Biochemist: The target is a HEAT repeat domain-containing protein from Methanocrinis, possibly just one domain of it: MPSFIDEMNDTTAGLVLDLKYGPPEMRLDAAHALGETGDQRAVGPLIDALKDDDWMVREAIKDAVKKIRAEQLPARR

The starting design is a 72-residue minibinder: PISSRRRRELLLRALSIALEIKRHASRFSPSAIDIALEALNFIASVLEKGGPEEEIEEKFEIIEIALSAGLQ

Modelled complex:
């Protein structure tokens, strides 16, 4: 098994599988949900999926990566 | 069709990114490099052989997101 599954919770792992293998609606929903989790472990799988054939799915993936990365930034004070 | 000047500018932009990847490959995850190189190959193919020019700017955006998110 890929090592990233060893360190993911069940929710993130399930969403990554939906992102990889689902129909377009499921891939889009998974990308949004991964962004909402804030789970940094999703960034690699999301980057891998940036080649998605569906432009709406690609937009959701870009948004998810940006959201997770924004949550990684240190506090501004 | 895009002008010869615009085509050259886009090709130079793509080349600059490719050289940055080559020079600093260890800074980026393998996944980010793969995505960025695929997008660069697409851009080069469209500019040299024709194709959907309207997708070029999205490919540059994908490169930026992948490389910035893939920094180690």
């Amino acid at each position: 098994m890929p090592s990233f599954i060893d360190e993911m919770n069940d929710t993130t792992a399930g969403l990554v599988l939906d992102l990889k293998y689902g129909p377009p609606e499921m891939r889009l929903d998974a990308a949004h949900a991964l962004g909402e989790t804030g789970d940094q472990r999703a960034v690699g799988p999301l980057i891998d999926a940036l080649k998605d054939d569906d432009w709406m799915v690609r937009e959701a993936i870009k948004d998810a990566v940006k959201k997770i990365r924004a949550e990684q930034l240190p506090a501004r004070r | 069709p895009i002008s010869s000047r615009r085509r050259r500018e886009l090709l130079l932009r793509a080349l600059s990114i490719a050289l940055e990847i080559k020079r600093h490959a260890s800074r980026f995850s393998p996944s980010a490099i793969d995505i960025a190189l695929e997008a660069l190959n697409f851009i080069a193919s469209v500019l040299e052989k024709g194709g959907p020019e309207e997708e070029i700017e999205e490919k540059f955006e994908i490169i930026e997101i992948a490389l910035s998110a893939g920094l180690q």

Where do the two meet?

Structural biologist: On a helical face of the target, where nonpolar Ile47, Leu50 and Val65 lie among charged residues: Asp48, Lys51, Arg58, Glu59, Lys62, Lys66 and Arg69. The binder covers it with its second and third helices. Every structure and binding effect here is computed rather than measured.

Biochemist: Is binding worse or better with Ser31Phe in the binder?

Structural biologist: Far worse, the prediction says. Ser31, on the second helix, hydrogen-bonds to the target's Asp48. Phenylalanine cannot make that side-chain bond and may be too bulky here. The variant has no reliable placement on the target, so the starting design remains the baseline.

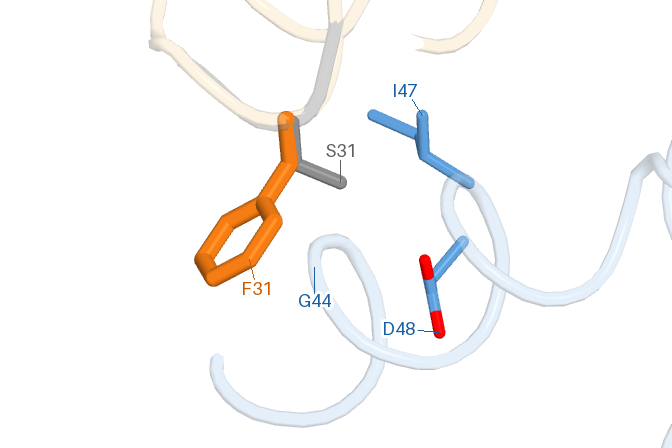
Ser31Phe near target Gly44, Ile47 and Asp48, with the old side chain gray, the new one orange and the target's residues blue. The close-ups each come from a single predicted structure, whose polar contacts are dashed; the text counts only contacts that most of the models share.

Biochemist: Does Ser31Glu reduce binding?

Structural biologist: No, it increases predicted binding. The hydrogen bond to Asp48 goes, but the longer side chain lies against the target's Gly44 and Ile47, and binder Glu58 and Ile62 gain packing against target Lys62. That closer fit may outweigh the lost bond. Ser31Glu becomes the baseline.

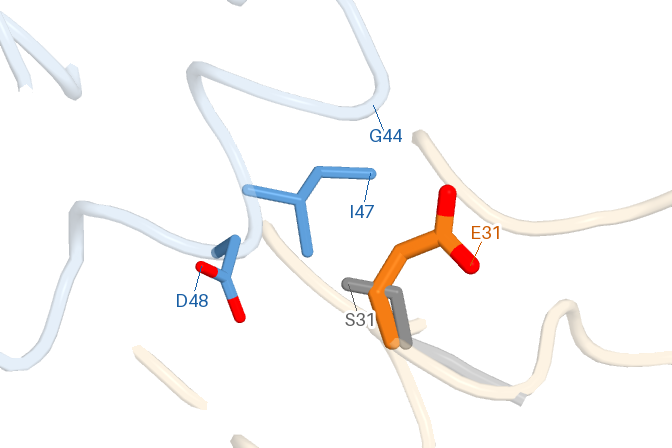
Ser31Glu with target Gly44, Ile47 and Asp48.

Biochemist: Summarise the consequence of Glu31Thr + Ala69Ser.

Structural biologist: Greatly reduced binding is predicted, with no dependable complex. Threonine lacks glutamate's reach toward Gly44 and Ile47. On the third helix, serine adds a hydroxyl where the binder's Ala69 nestles against target Ile47 and Arg69. Either could be responsible, and neither is kept.

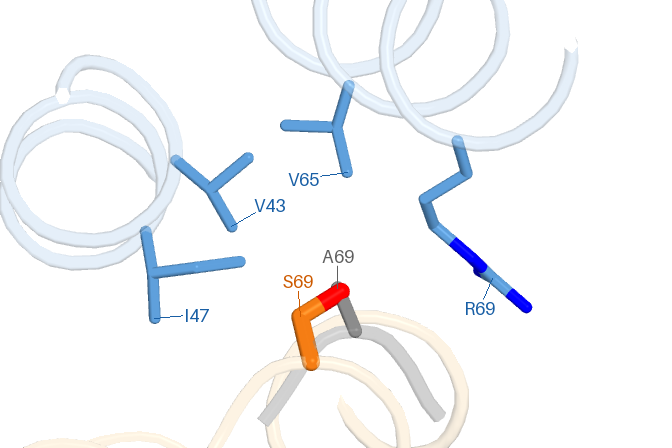
Ala69Ser amid target Val43, Ile47, Val65 and Arg69.

Biochemist: Is Ile35Ala likely to be harmful?

Structural biologist: No, likely neutral. In the baseline, this second-helix isoleucine rests against the target's Ile47, Asp48, Leu50 and Lys51, whereas alanine only grazes Ile47. Binder Glu58 and Ile62 also lose their packing on Lys62. However, binder Glu38 settles against Lys51, which may partly compensate. With no gain, the baseline keeps Ile35.

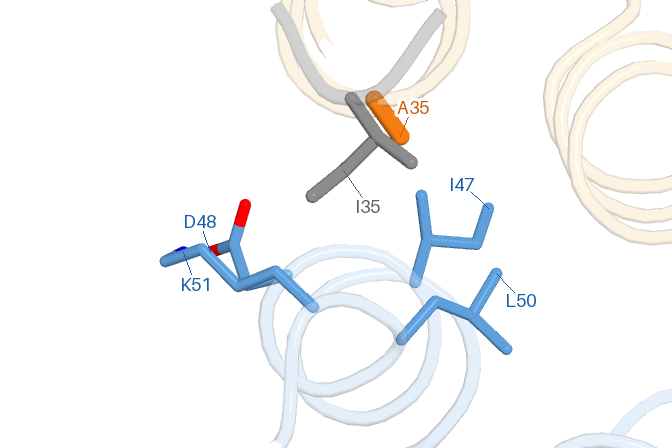
Ile35Ala facing target Ile47, Asp48, Leu50 and Lys51.

Biochemist: After Ile62Asp, does the binder attach better than before?

Structural biologist: No, it is expected to attach far less well. The binder's Ile62, on the third helix, meets target Leu50 and Lys62. Burying a carboxylate against leucine would strip it of water with little in return, which may be why no convincing complex emerges. Isoleucine stays.

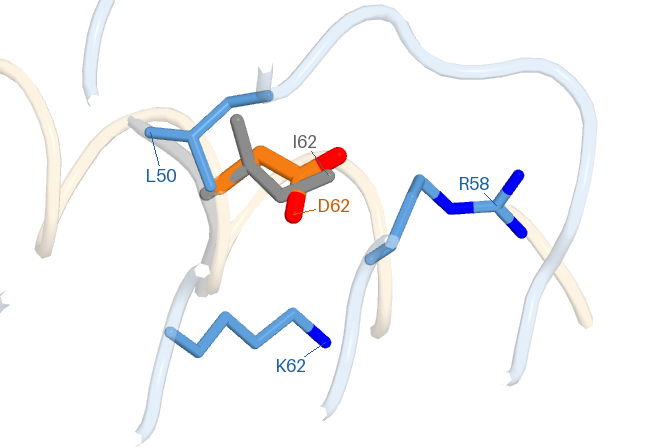
Ile62Asp laid onto the earlier design's pose, with target Leu50, Arg58 and Lys62.

Biochemist: What happens to binding in the Ile65Phe variant?

Structural biologist: It likely drops sharply, and the binder's position becomes uncertain. Ile65, a turn further along the same helix, fits among the target's Lys62, Val65 and Lys66. Phenylalanine is also hydrophobic, so I suspect its larger, rigid ring is the difficulty. The baseline stands.

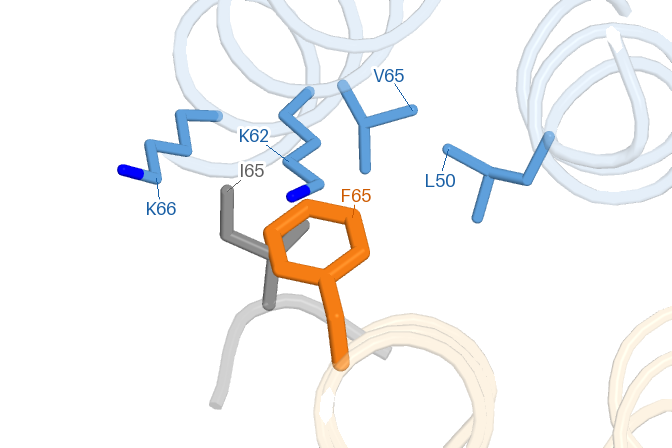
Ile65Phe among target Leu50, Lys62, Val65 and Lys66.

Biochemist: Is binding worse or better with Glu38His + Ile65Phe?

Structural biologist: Much worse in the prediction, without a trustworthy binding mode. Glu38, on the second helix, only brushes target Lys51 in the baseline. Since Ile65Phe alone is already so costly, this step says little about the histidine, except that it does not rescue the ring. The pair is dropped.

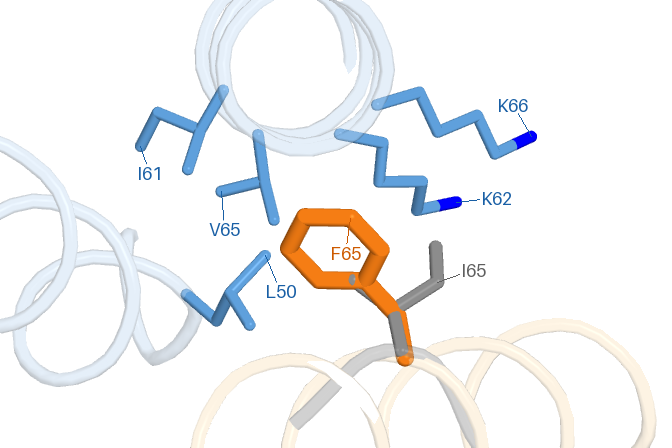
Ile65Phe laid onto the earlier design's pose, near target Leu50, Ile61, Lys62, Val65 and Lys66.

Biochemist: Does Glu58Ser reduce binding?

Structural biologist: Yes, predicted binding falls steeply, and no clear docking is found. Glu58, on the third helix, forms salt bridges with the target's Arg58 and Lys62. Serine has neither the charge nor the length for those. They seem to matter more than any repulsion from nearby target Glu59, and the glutamate stays.

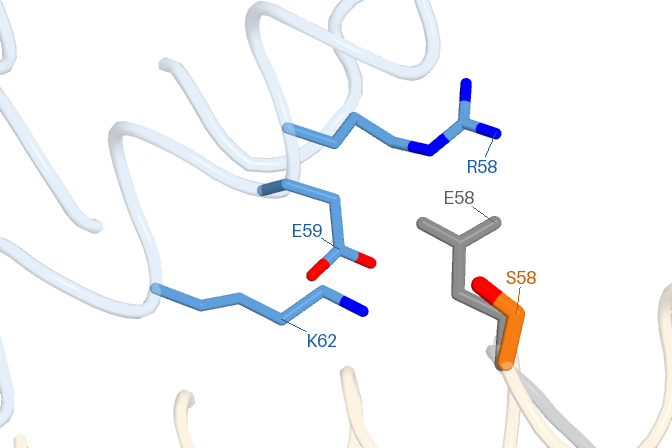
Glu58Ser opposite target Arg58, Glu59 and Lys62.

Biochemist: What is the binding consequence of Glu61Asp?

Structural biologist: Reduced binding, as modelled. The binder's Glu61, also on the third helix, lies along target Lys62 and pairs its charge with Lys62 and Lys66. Aspartate, a methylene shorter, loses those salt bridges and hardly reaches Lys62, while Glu58 loses packing there too. The charge apparently needs enough length to arrive at its partners. Glu61 is retained.

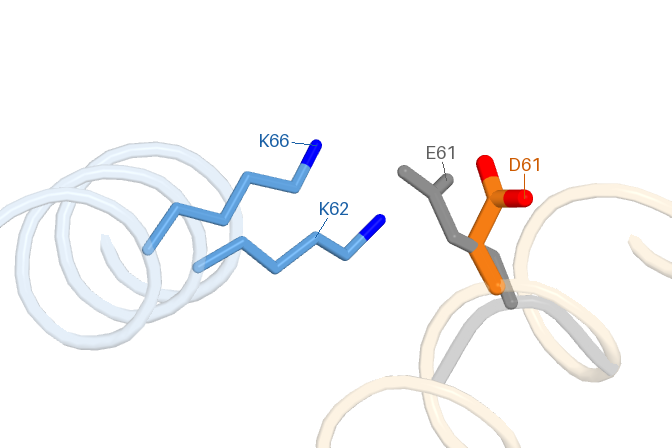
Glu61Asp with target Lys62 and Lys66.

Biochemist: Is Glu31Lys likely to be harmful?

Structural biologist: Yes, likely very harmful, with no credible complex. Lysine is long enough to reach Gly44 and Ile47 as glutamate does, and one might expect it to suit the target's Asp48. Length alone is evidently insufficient, though the contacts do not explain why reversing the charge costs so much. Glu31 remains.

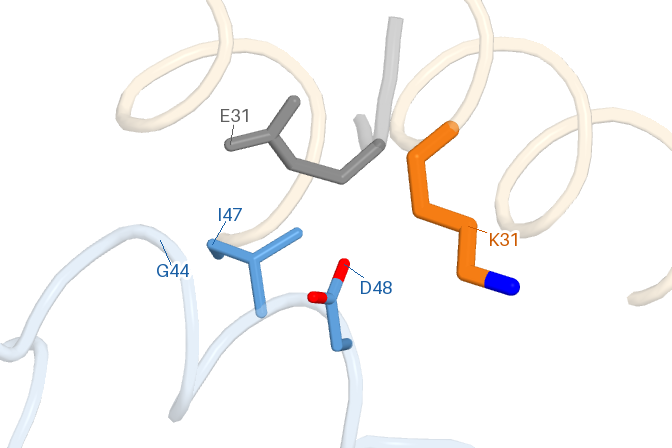
Glu31Lys beside target Gly44, Ile47 and Asp48.

Biochemist: Does the binder attach better after Glu58Gln + Ser68Thr?

Structural biologist: No, far less well by prediction, and its placement is unresolved. Glutamine keeps Glu58's shape but lacks the charge that pairs with target Arg58 and Lys62. Ser68, near the third helix's end, makes a backbone hydrogen bond with target Arg69, which a branched threonine might disturb. Their effects cannot be separated, and both are discarded.

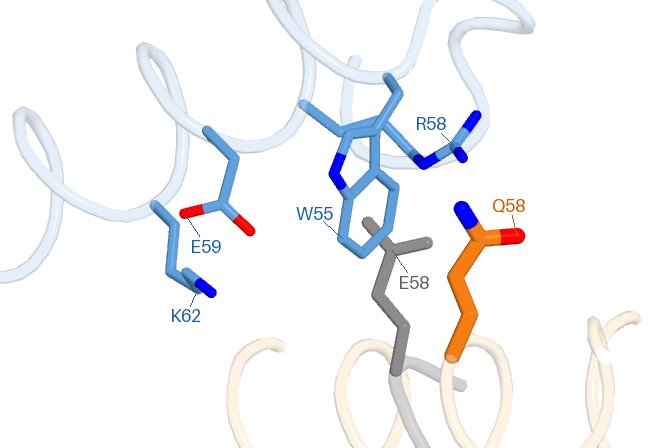
Glu58Gln near target Trp55, Arg58, Glu59 and Lys62.

Biochemist: What happens with Glu58Gln + Ala69Asn?

Structural biologist: Binding likely goes down a long way, again without a settled arrangement. Position 58 loses its charge, while a larger, polar side chain replaces the alanine against target Ile47 and Arg69. Both are plausible causes, and the baseline is unchanged.

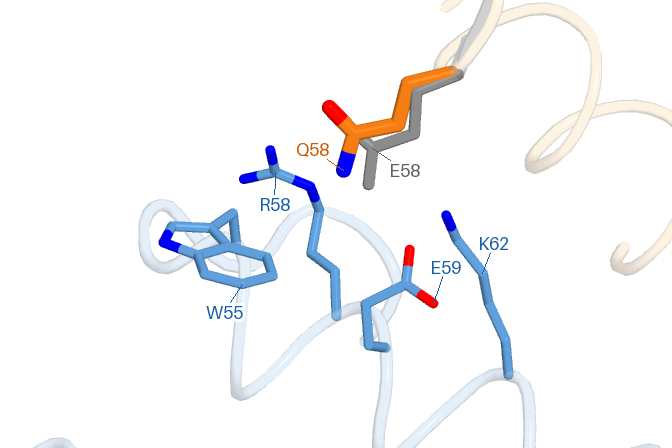
Glu58Gln laid onto the earlier design's pose, facing target Trp55, Arg58, Glu59 and Lys62.

Biochemist: Is binding worse or better with Glu31Asp?

Structural biologist: Predicted to be worse, though less severely than with lysine. The complex is too uncertain to read new contacts from. Aspartate keeps the charge but probably cannot lie along Gly44 and Ile47 as glutamate does. Both reach and the chemistry of the tip seem to count, so Glu31 stays.

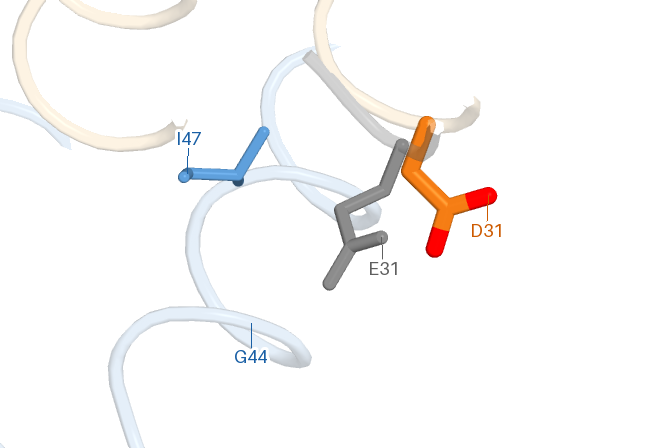
Glu31Asp next to target Gly44 and Ile47.

Biochemist: Does Ile35Ala + Glu38His reduce binding?

Structural biologist: No, computed binding increases. Ala35 makes only light contact with target Ile47 and Lys51, and the packing of Glu58 and Ile62 on Lys62 is lost. But His38 rests against Lys51, which Glu38 only skims in the baseline, and binder Asp34 gains a salt bridge to that lysine, despite approaching the like-charged Asp48.

Ile35Ala alone is neutral, so histidine appears to supply the gain when alanine is present. Whether it would help beside Ile35 is unknown. Both substitutions enter the baseline.

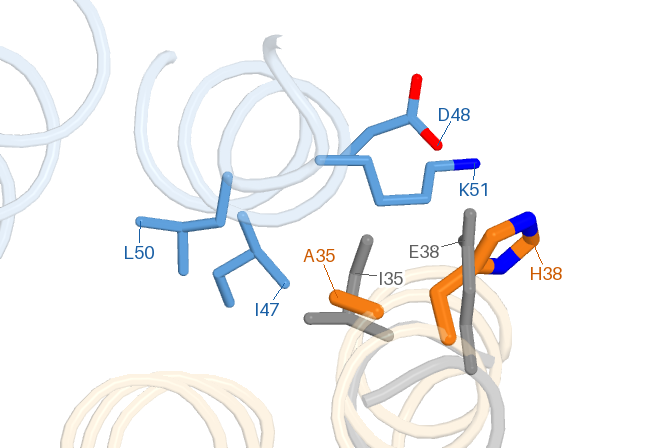
Ile35Ala + Glu38His with target Ile47, Asp48, Leu50 and Lys51.

Biochemist: Summarise the effect of Ala35Tyr.

Structural biologist: Strongly reduced binding is expected, with no reliable fit. Ala35 only lightly touches target Ile47 and Lys51, which might suggest room to fill. This position has accommodated isoleucine as well as alanine, but tyrosine's ring probably exceeds the space. Alanine is kept.

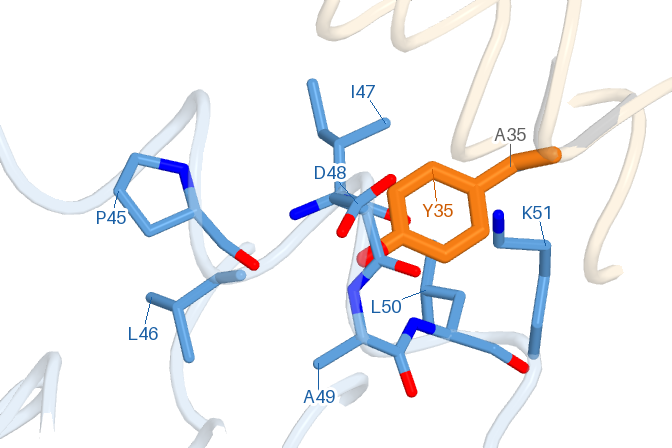
Ala35Tyr laid onto the earlier design's pose, by target Ile47, Asp48, Leu50 and Lys51.

Biochemist: Is Gly70Tyr likely to be harmful?

Structural biologist: Yes, likely severely so, leaving the docking in doubt. Gly70, at the end of the third helix, just reaches the target's Ile47. A large side chain could hold the helix away from the surface, or the backbone may need glycine's flexibility. Glycine stays.

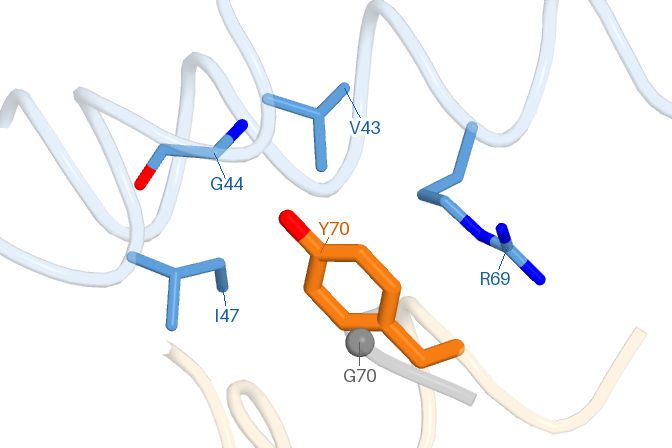
Gly70Tyr near target Val43, Gly44, Ile47 and Arg69.

Biochemist: After Ala69Thr, does the binder attach better?

Structural biologist: No, much less well in the model, which cannot place it with confidence. Here position 69 changes alone. Alanine's methyl tucks against target Ile47 and Arg69, and threonine adds both a branch and a hydroxyl. I infer a tight, nonpolar spot, consistent with the earlier pairs containing serine or asparagine. Ala69 remains.

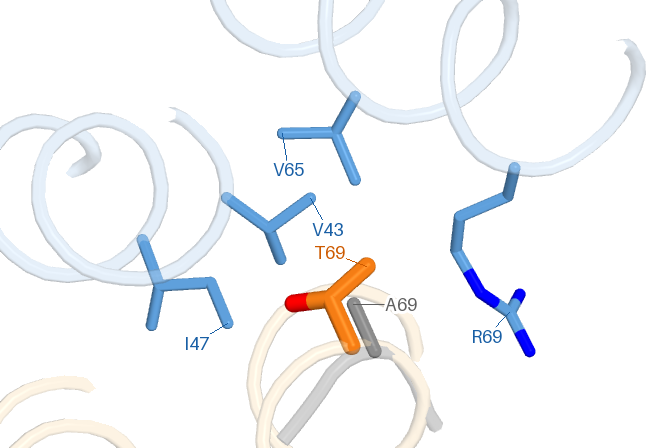
Ala69Thr laid onto the earlier design's pose, among target Val43, Ile47, Val65 and Arg69.

Biochemist: What happens to binding with Glu31Gln + Glu58Asn?

Structural biologist: It likely falls a great deal, and no well-defined complex forms. Amides replace the carboxylate beside target Gly44 and Ile47 and the one bridging Arg58 and Lys62. Losing those salt bridges could suffice, so we cannot tell whether position 31 tolerates glutamine. Neither is carried forward.

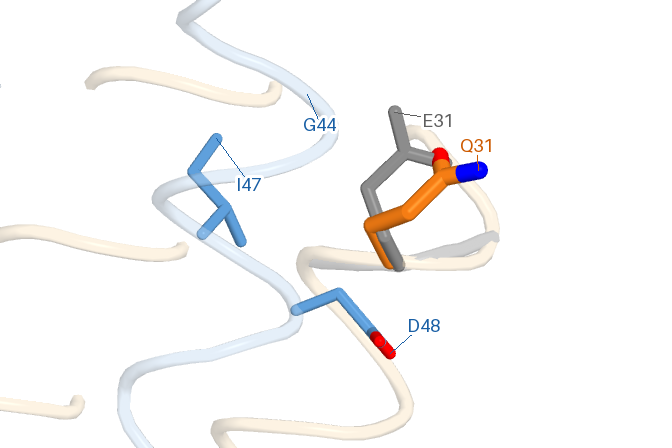
Glu31Gln laid onto the earlier design's pose, with target Gly44, Ile47 and Asp48.

Biochemist: Is binding worse or better with Lys59Arg?

Structural biologist: Better, according to the prediction. The binder's Lys59, on the third helix, sits near the like-charged target Arg58, and arginine does the same. It spreads its charge more widely and generally favors helices, but the contacts do not explain the gain. Lys59Arg joins the baseline.

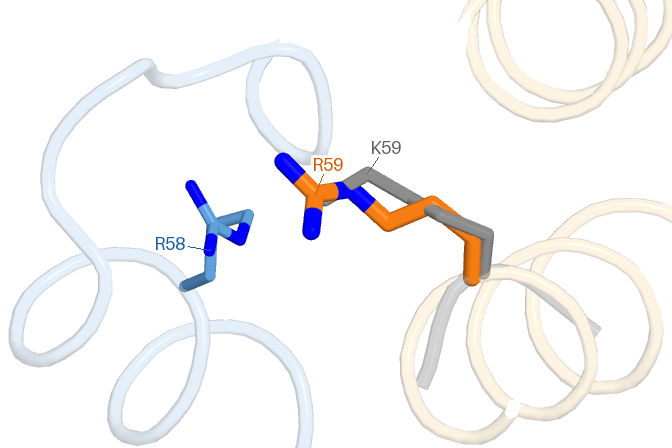
Lys59Arg beside target Arg58.

Biochemist: Which design comes out best overall?

Structural biologist: The one carrying Ser31Glu + Ile35Ala + Glu38His + Lys59Arg. Its interface is modelled with confidence, and its predicted binding is far better than the starting design's: PISSRRRRELLLRALSIALEIKRHASRFSPEAIDAALHALNFIASVLEKGGPEEEIEERFEIIEIALSAGLQ

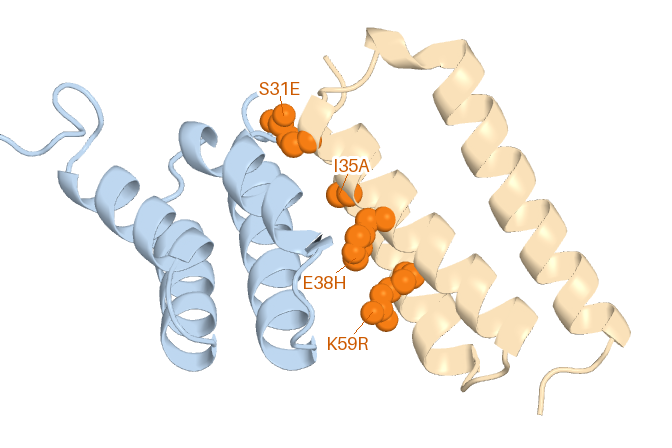
The whole final complex, with the target pale blue, the binder pale orange and the side chains that differ from the start as orange spheres.

Biochemist: So what does this target want from a binder?

Structural biologist: The predictions favor a closely fitted nonpolar center bordered by long acidic side chains. On the binder's third helix, that means Ile62 against target Leu50, Ile65 against Val65 and the neighboring lysines, and a small Ala69 against Ile47 and Arg69. Glu58 and Glu61 supply charge and reach for the target's Arg58, Lys62 and Lys66. Ser68 hydrogen-bonds to Arg69, and arginine is preferred to lysine at binder position 59.

On the second helix, they favor Glu31 along the target's Gly44 and Ile47, and Ala35 together with His38, an arrangement in which His38 and Asp34 both engage target Lys51.

They disfavor large aromatic rings at binder positions 31, 35, 65 and 70, a charge at 62, and growth at 69. They also argue against shortening Glu31 or Glu61, making position 31 positive, or giving up the carboxylate at 58.